# Fitting a helical minibinder to a HepT toxin

The surface in question is mostly helical, with a short stretch of loop, and lies largely in the latter half of a bacterial HepT family ribonuclease, the toxin of a type VII toxin-antitoxin system. A 65-residue minibinder faces it with two helices.

Target sequence: MKRVLLNKIESIERCVKRIDDIYEGDIEKLNDYLYQDAIVLNIQRACQQSIDLSMYLCSKLGLGIPKDSRDSFRLLKSKGILTENTSNLMEKMVGFRNVVIHEYQDVELEVIKFIVKKGSKDFLTYTREILSYLKNLEEKEN

Starting binder: SRRRRREREVIDLVPVLLYFLGMSGDNSAEARAAIRAAIRELERRADQGDPEVRELLEELRRYLQ

The predicted pose of the binder on its target:
Amino acid sequence: MKRVLLNKIESIERCVKRIDDIYEGDIEKLNDYLYQDAIVLNIQRACQQSIDLSMYLCSKLGLGIPKDSRDSFRLLKSKGILTENTSNLMEKMVGFRNVVIHEYQDVELEVIKFIVKKGSKDFLTYTREILSYLKNLEEKEN
Amino acid sequence: SRRRRREREVIDLVPVLLYFLGMSGDNSAEARAAIRAAIRELERRADQGDPEVRELLEELRRYLQ
Repeated sequence: MKRVLLNKIESIERCVKRIDDIYEGDIEKLNDYLYQDAIVLNIQRACQQSIDLSMYLCSKLGLGIPKDSRDSFRLLKSKGILTENTSNLMEKMVGFRNVVIHEYQDVELEVIKFIVKKGSKDFLTYTREILSYLKNLEEKEN
Repeated sequence: SRRRRREREVIDLVPVLLYFLGMSGDNSAEARAAIRAAIRELERRADQGDPEVRELLEELRRYLQ
């Protein structure tokens, strides 16, 4: 269980790091389609890995079968693993996985800029709450 | 069509934006710029008679007040 959770957490954190590395605080990079595509891909990958992590954890804890991806986060919240704010946020990020961005227009770019500057940190809050759970579980076993 | 695709894109992006802003309470210049862009594009691209579009516009406008 722990090794799989840590591998998934590392995958999410790597996606966030790639977003930050691509962006480098240079907003002008978001005017280049290559950088735009790479950033969006990593946001969507972070969303998918977070879903996979929550689904895996629900399975391993025997919390029942989640009805859908969003329900997996709600089950973790009900067990006190995720805070309500984190659960609500991750449920909305499921929607971003499905967003199809064909051309990066003014509104799409503004949303991506906000996600790059602020939203990527929310993935790290999610992984931190999972890591806190793992640490508590290890202390209990010892 | 291209017009319907562009409408769907903005309708799908706005809830993501609002979630991040609502949860953080962010009122920065960047947040306001993103909200203004979302309003502009919803008004330009989306069916103003759609109850979902109207609700999104109300929420976005409330954020700017």

Every structure here, like every gain, loss or tie, is a computed estimate rather than a measurement. Each mutant is built on and compared with the baseline, the best design so far. Replacements are always in the binder.

## The two helices

Suppose helix 2 acquires E41M. The starting design has no reliable pose, so E41 has no known partners. Which way does binding move?

Prediction: Upward, most likely, and this becomes the baseline. M41 rests on the target's V107, E108 and V111. Methionine probably suits the two valines and avoids placing one acid beside another.

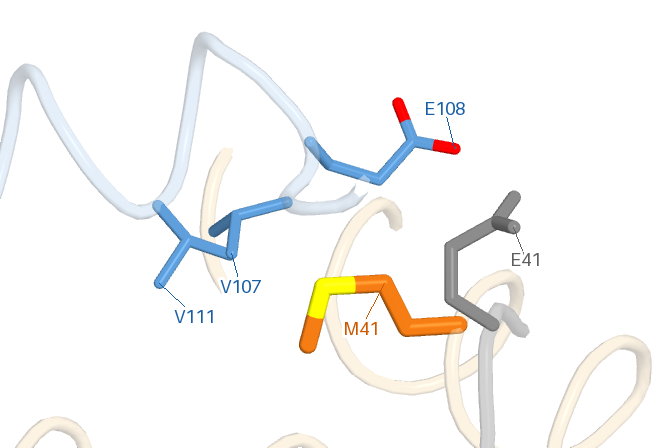
E41M beside the target's V107, E108 and V111, with the old side chain gray, the new one orange and target residues blue. Dashes in these pictures mark polar contacts in a single prediction; only those that persist from model to model count as bonds in the text.

On helix 1, E9 touches the target's V99, while L13 lies against its F96, V99, V107, V111 and I115. Gain, loss or no change from E9L with L13M?

Prediction: No change, and the baseline stays. L9 adds contact with the target's E103, and M13 keeps the leucine's partners. Position 13 seems to accept another hydrophobic chain of similar size.

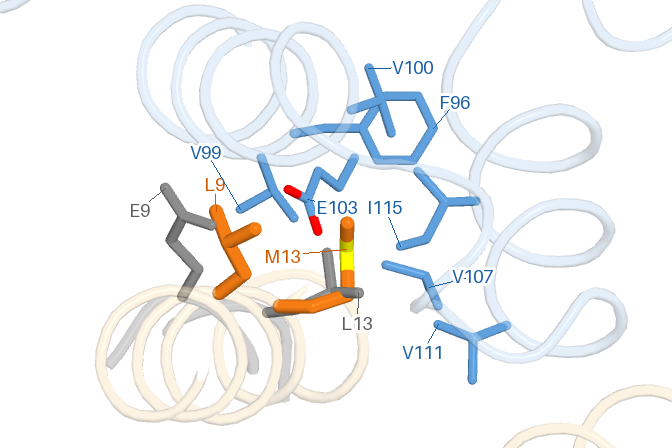
L13M and E9L, with target residues including F96, V99, E103 and V107.

S24 grazes the target's K118, and A37 sits against its E108. Where does a mutant with S24Y and A37G land relative to the baseline?

Prediction: Above it, so both carry forward. Y24 lies against the target's K118 and D122, hydrogen bonding to the latter, while G37 only brushes E108 and V111. The binder's R40 now leans on the target's E108, perhaps because glycine leaves room. Either replacement could be responsible.

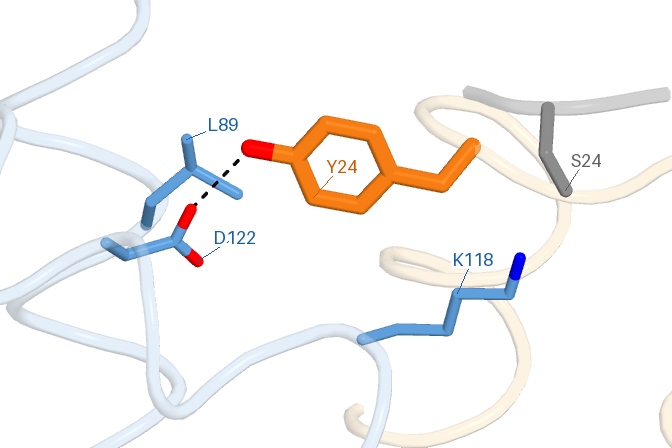
S24Y near the target's L89, K118 and D122.

## The charged rim

R2 forms a salt bridge with the target's E103, and M41 covers its V107, E108 and V111. Does the binder bind better with R2E and M41E?

Prediction: No, worse, and the pair is dropped. E2 sits near the target's E103, E41 nears its D106 while still touching V107, and the pose shifts. Repulsion from this acidic loop is a likely cause, though the two replacements cannot be separated.

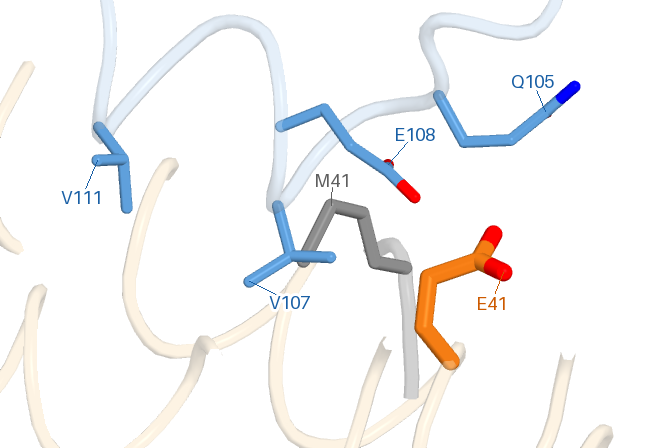
M41E among the target's Q105, V107, E108 and V111.

Y24 touches the target's K118 and hydrogen bonds to its D122; R40 forms a salt bridge with its E108. Do Y24W and R40H make a stronger or weaker binder?

Prediction: Weaker, so neither is kept. W24 retains only the target's K118, and H40 offers E108 a hydrogen bond in place of the salt bridge. Histidine is mostly uncharged, which may matter beside an acid, but the bulky tryptophan could also contribute.

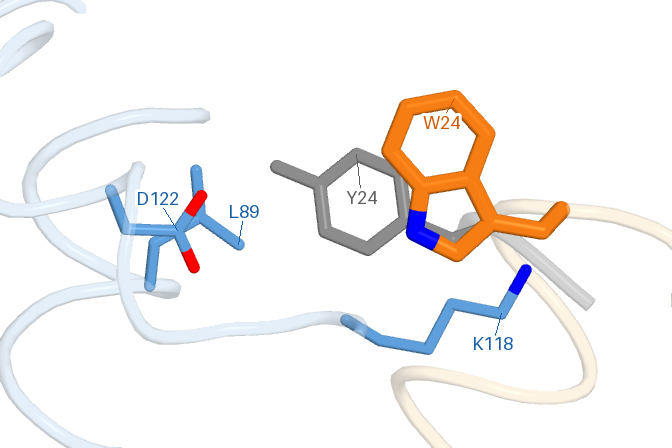
Y24W with the target's L89, K118 and D122.

R2 still pairs with the target's E103, and E30 with its K117. If the baseline acquires R2L and E30F, which way does binding move?

Prediction: Downward, most likely, and the baseline holds. F30 spreads over the target's I27, K113, F114 and K117, but L2 finds no lasting partner. Two salt bridges go at once. Both mutants lacking R2 fall back, which suggests its charge is useful without proving it.

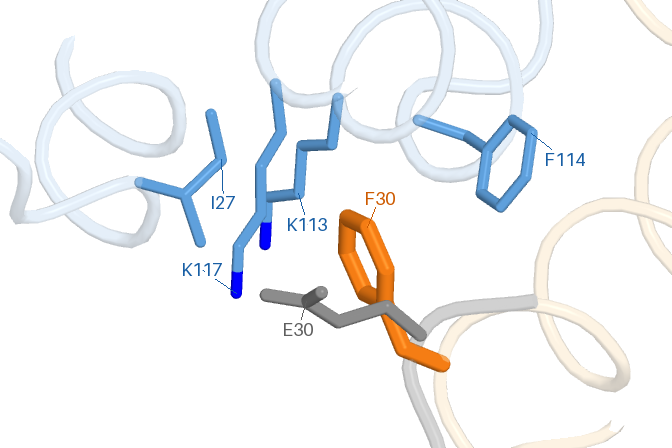
E30F against the target's I27, K113, F114 and K117.

E9 touches the target's V99, and A33 touches its E110. Gain, loss or no change from E9H with A33R?

Prediction: Gain, and both join the baseline. H9 reaches the target's E103 as well as V99, and R33 forms a salt bridge with E110. Removing an acid and adding a base plausibly suits this negative rim, though neither is tested alone.

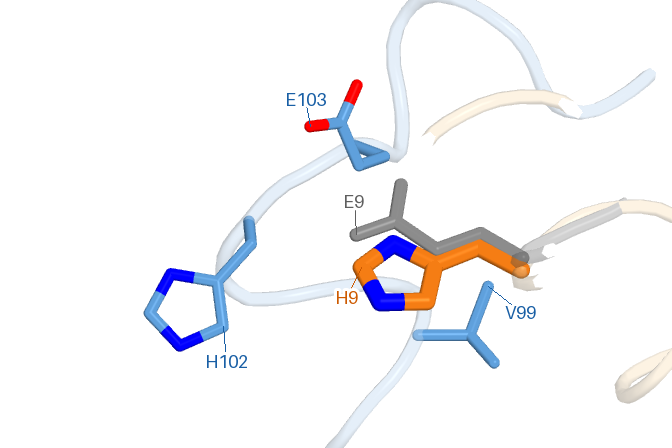
E9H near the target's V99, H102 and E103.

## The central face and its edges

V16 rests on the target's K92, and F20 on its L89, K92, M93, I115 and G119. Where does a mutant with V16Y and F20L land?

Prediction: On par with the baseline, which stays. Y16 reaches the target's K92, M93, F96 and I115, while L20 keeps just I115 and G119. One residue grows as its neighbor shrinks, so the effects may cancel.

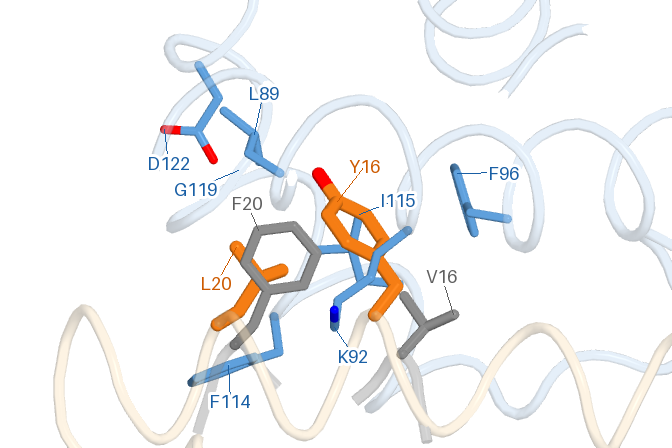
F20L and V16Y, with target residues including L89, K92, F96 and I115.

V16 again starts against the target's K92, and A31 against its F114. Does the binder bind better with V16A and A31G?

Prediction: No, far worse, and both are discarded. A16 still touches the target's K92, while G31 scarcely reaches F114. Such modest contact changes do not explain so large a drop. Lost hydrophobic bulk and a helix loosened by glycine are possibilities.

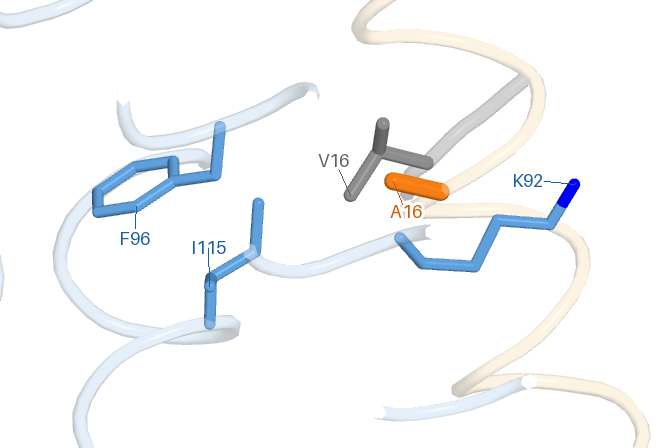
V16A beside the target's K92, F96 and I115.

L17 lies on the target's V111 and F114, and R33 pairs with its E110. Stronger or weaker with L17G and R33Y?

Prediction: Much weaker, so the baseline is unchanged. The mutant has no dependable pose from which to read contacts. Glycine removes a hydrophobic side chain and tyrosine removes a positive charge, and either loss might unsettle the complex.

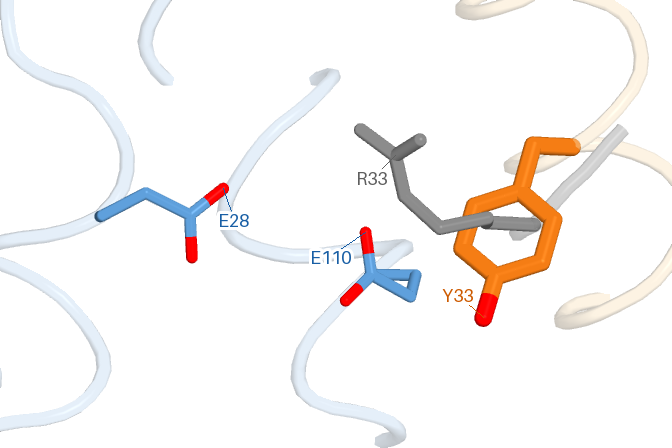
R33Y with the target's E28 and E110.

V10 only skims the target's D106. With V10I, which way does binding move?

Prediction: Probably nowhere, and valine stays. I10 skims the same residue, so the extra carbon apparently finds little to cover.

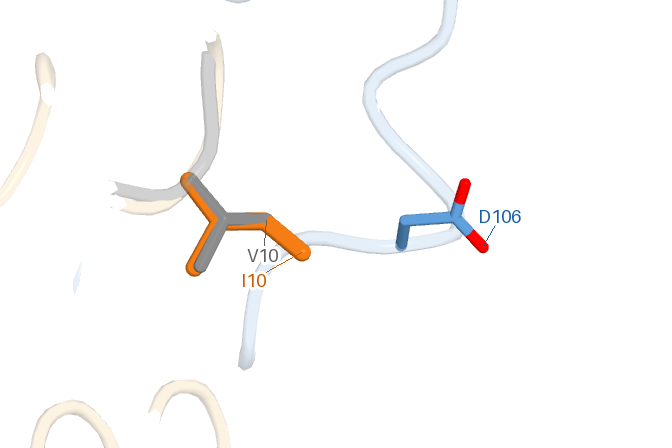
V10I near the target's D106.

F20 contacts the target's L89, K92, M93, I115 and G119, while E30 pairs with its K117. Gain, loss or no change from F20L with E30F?

Prediction: Gain, giving a new baseline. L20 touches the target's L89, I115, K118 and G119. F30 covers its I27, K113, F114, K117 and K118, where the ring can lie along the lysines' carbon chains. Each replacement has appeared before without a gain, so their partners and surroundings seem to matter.

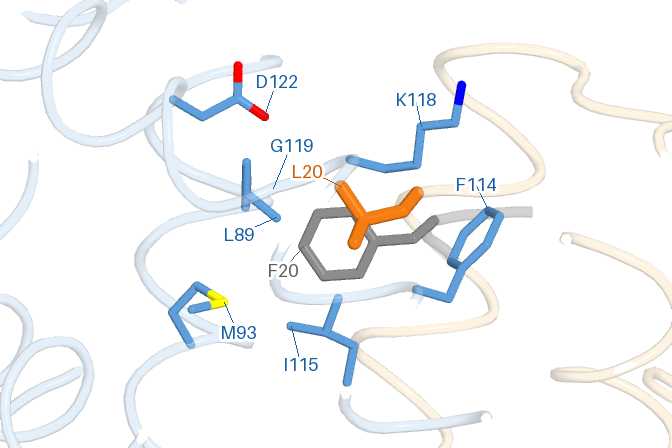
F20L among target residues including L89, I115, K118 and G119.

L13 now sits against the target's F96, V99 and I112. Where does the L13K mutant land?

Prediction: Far below the baseline, and it is set aside. K13 keeps the target's V99 and I112 but loses F96. This replacement comes alone, and methionine appeared tolerable here, so burying a charge in a hydrophobic patch is the likely cost.

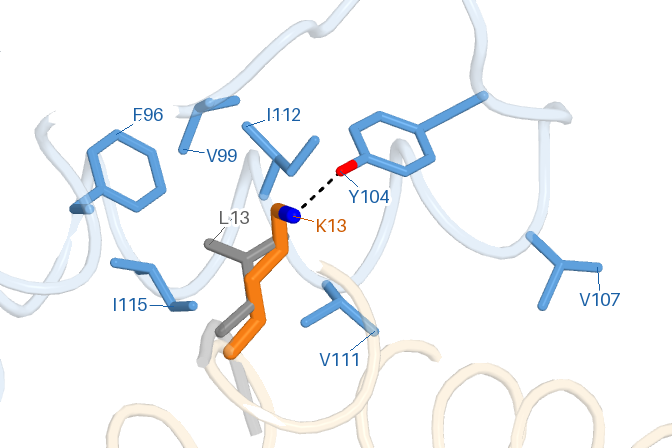
L13K surrounded by target residues including F96, V99 and I112.

## Between the target's K92 and D122

P15 hardly reaches the target's K92, and L17 rests on its F114. Does the binder bind better with P15D and L17F?

Prediction: Yes, better, and both are kept. D15 forms a salt bridge with the target's K92, and F17 spans V111 and F114. The binder's D12 also pairs with the target's R70. Charge pairing, fuller packing and removing a proline from helix 1 could all help.

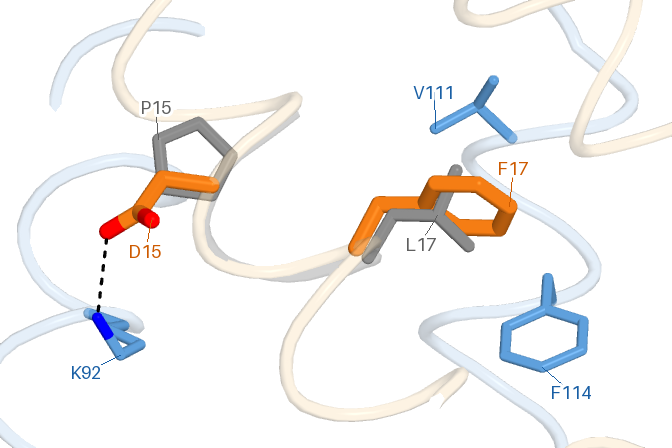
L17F and P15D with the target's K92, V111 and F114.

Y24 lies against the target's K118 and hydrogen bonds to its D122. Stronger or weaker with Y24S?

Prediction: Neither; binding is comparable, and tyrosine stays. S24 keeps only the target's K118, which gains a salt bridge with the binder's D26. That may compensate, or the bond to D122 may count for little. Either way, the earlier gain from S24Y with A37G cannot safely be credited to tyrosine.

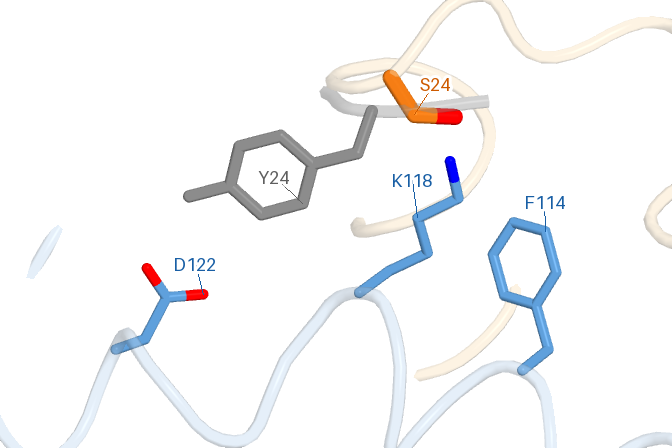
Y24S near the target's F114, K118 and D122.

L20 touches the target's L89, F114, I115 and G119, and M41 its V107, E108 and V111. With L20Y and M41Y, which way does binding move?

Prediction: Downward, most likely, so both are dropped. Y20 adds the target's M93 and a hydrogen bond to D122, while losing F114. Y41 retains only V107. A rigid ring may fit there less well than flexible methionine, though position 20 could share the blame.

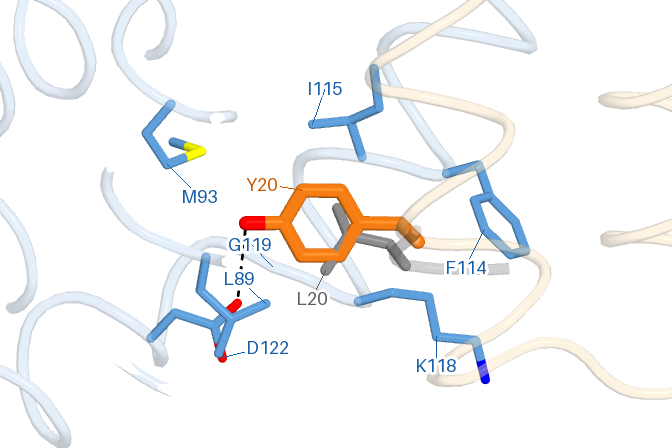
L20Y among target residues including L89, M93, I115 and D122.

V16 now contacts the target's K92, M93 and I115. Gain, loss or no change from V16Y alone?

Prediction: Gain, and it is kept. Y16 holds those partners and adds the target's F96, probably filling space that valine cannot reach. The earlier tie combined V16Y with F20L; here L20 is already in the baseline, so the gain belongs to the tyrosine replacement.

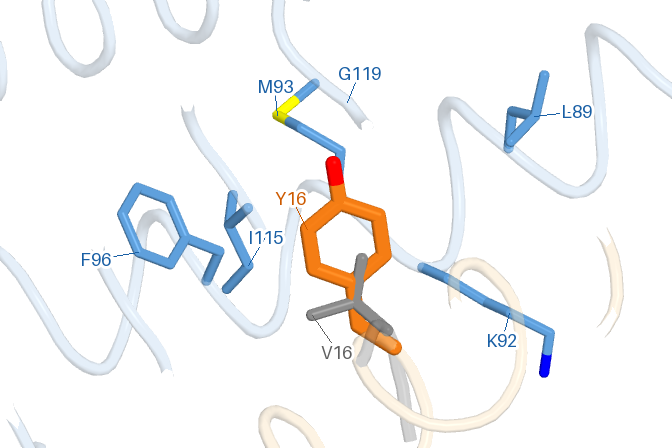
V16Y against target residues including K92, M93, F96 and I115.

## The whole interface

That mutant is the best overall, with a confidently modelled interface and predicted binding far above the start. It carries E9H, P15D, V16Y, L17F, F20L, S24Y, E30F, A33R, A37G and E41M.

Final binder: SRRRRRERHVIDLVDYFLYLLGMYGDNSAFARRAIRGAIRMLERRADQGDPEVRELLEELRRYLQ

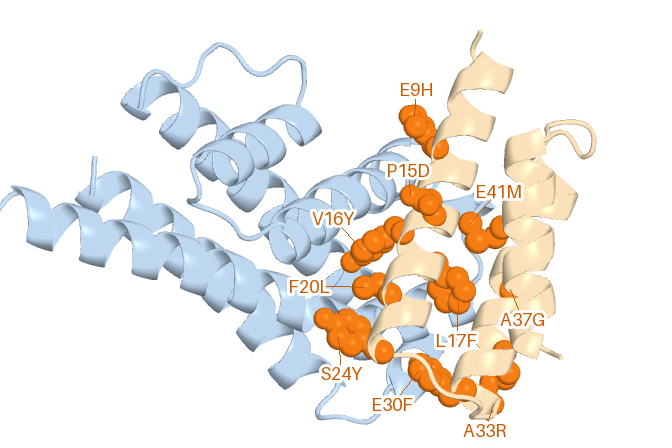
The final complex, with the target pale blue, the binder pale orange and side chains that differ from the start as orange spheres.

The predictions favor a hydrophobic center. The binder's L13 covers the target's F96, V99 and V107, Y16 reaches its M93, F96 and I115, and M41 sits on its V107 and V111. Single replacements support these three positions most directly. Evidence from pairs favors phenylalanines at 17 and 30 around the target's F114, with leucine at 20 against its I115.

Around that center, they favor complementary charge. The binder's R6, R33, R40, R44 and R45 meet the target's acidic D106, E108 and E110, with H9 hydrogen bonding to its E103. The binder's D12 and D15 answer the target's R70 and K92. Positions 10 and 24 look more forgiving.

Above all, the predictions argue against lysine at 13. Less certainly, since these changes come in pairs, they disfavor acids facing the acidic loop, losing the arginines at 2, 33 or 40, tyrosine at 41, and trimming the hydrophobic side chains at 16, 17 or 31.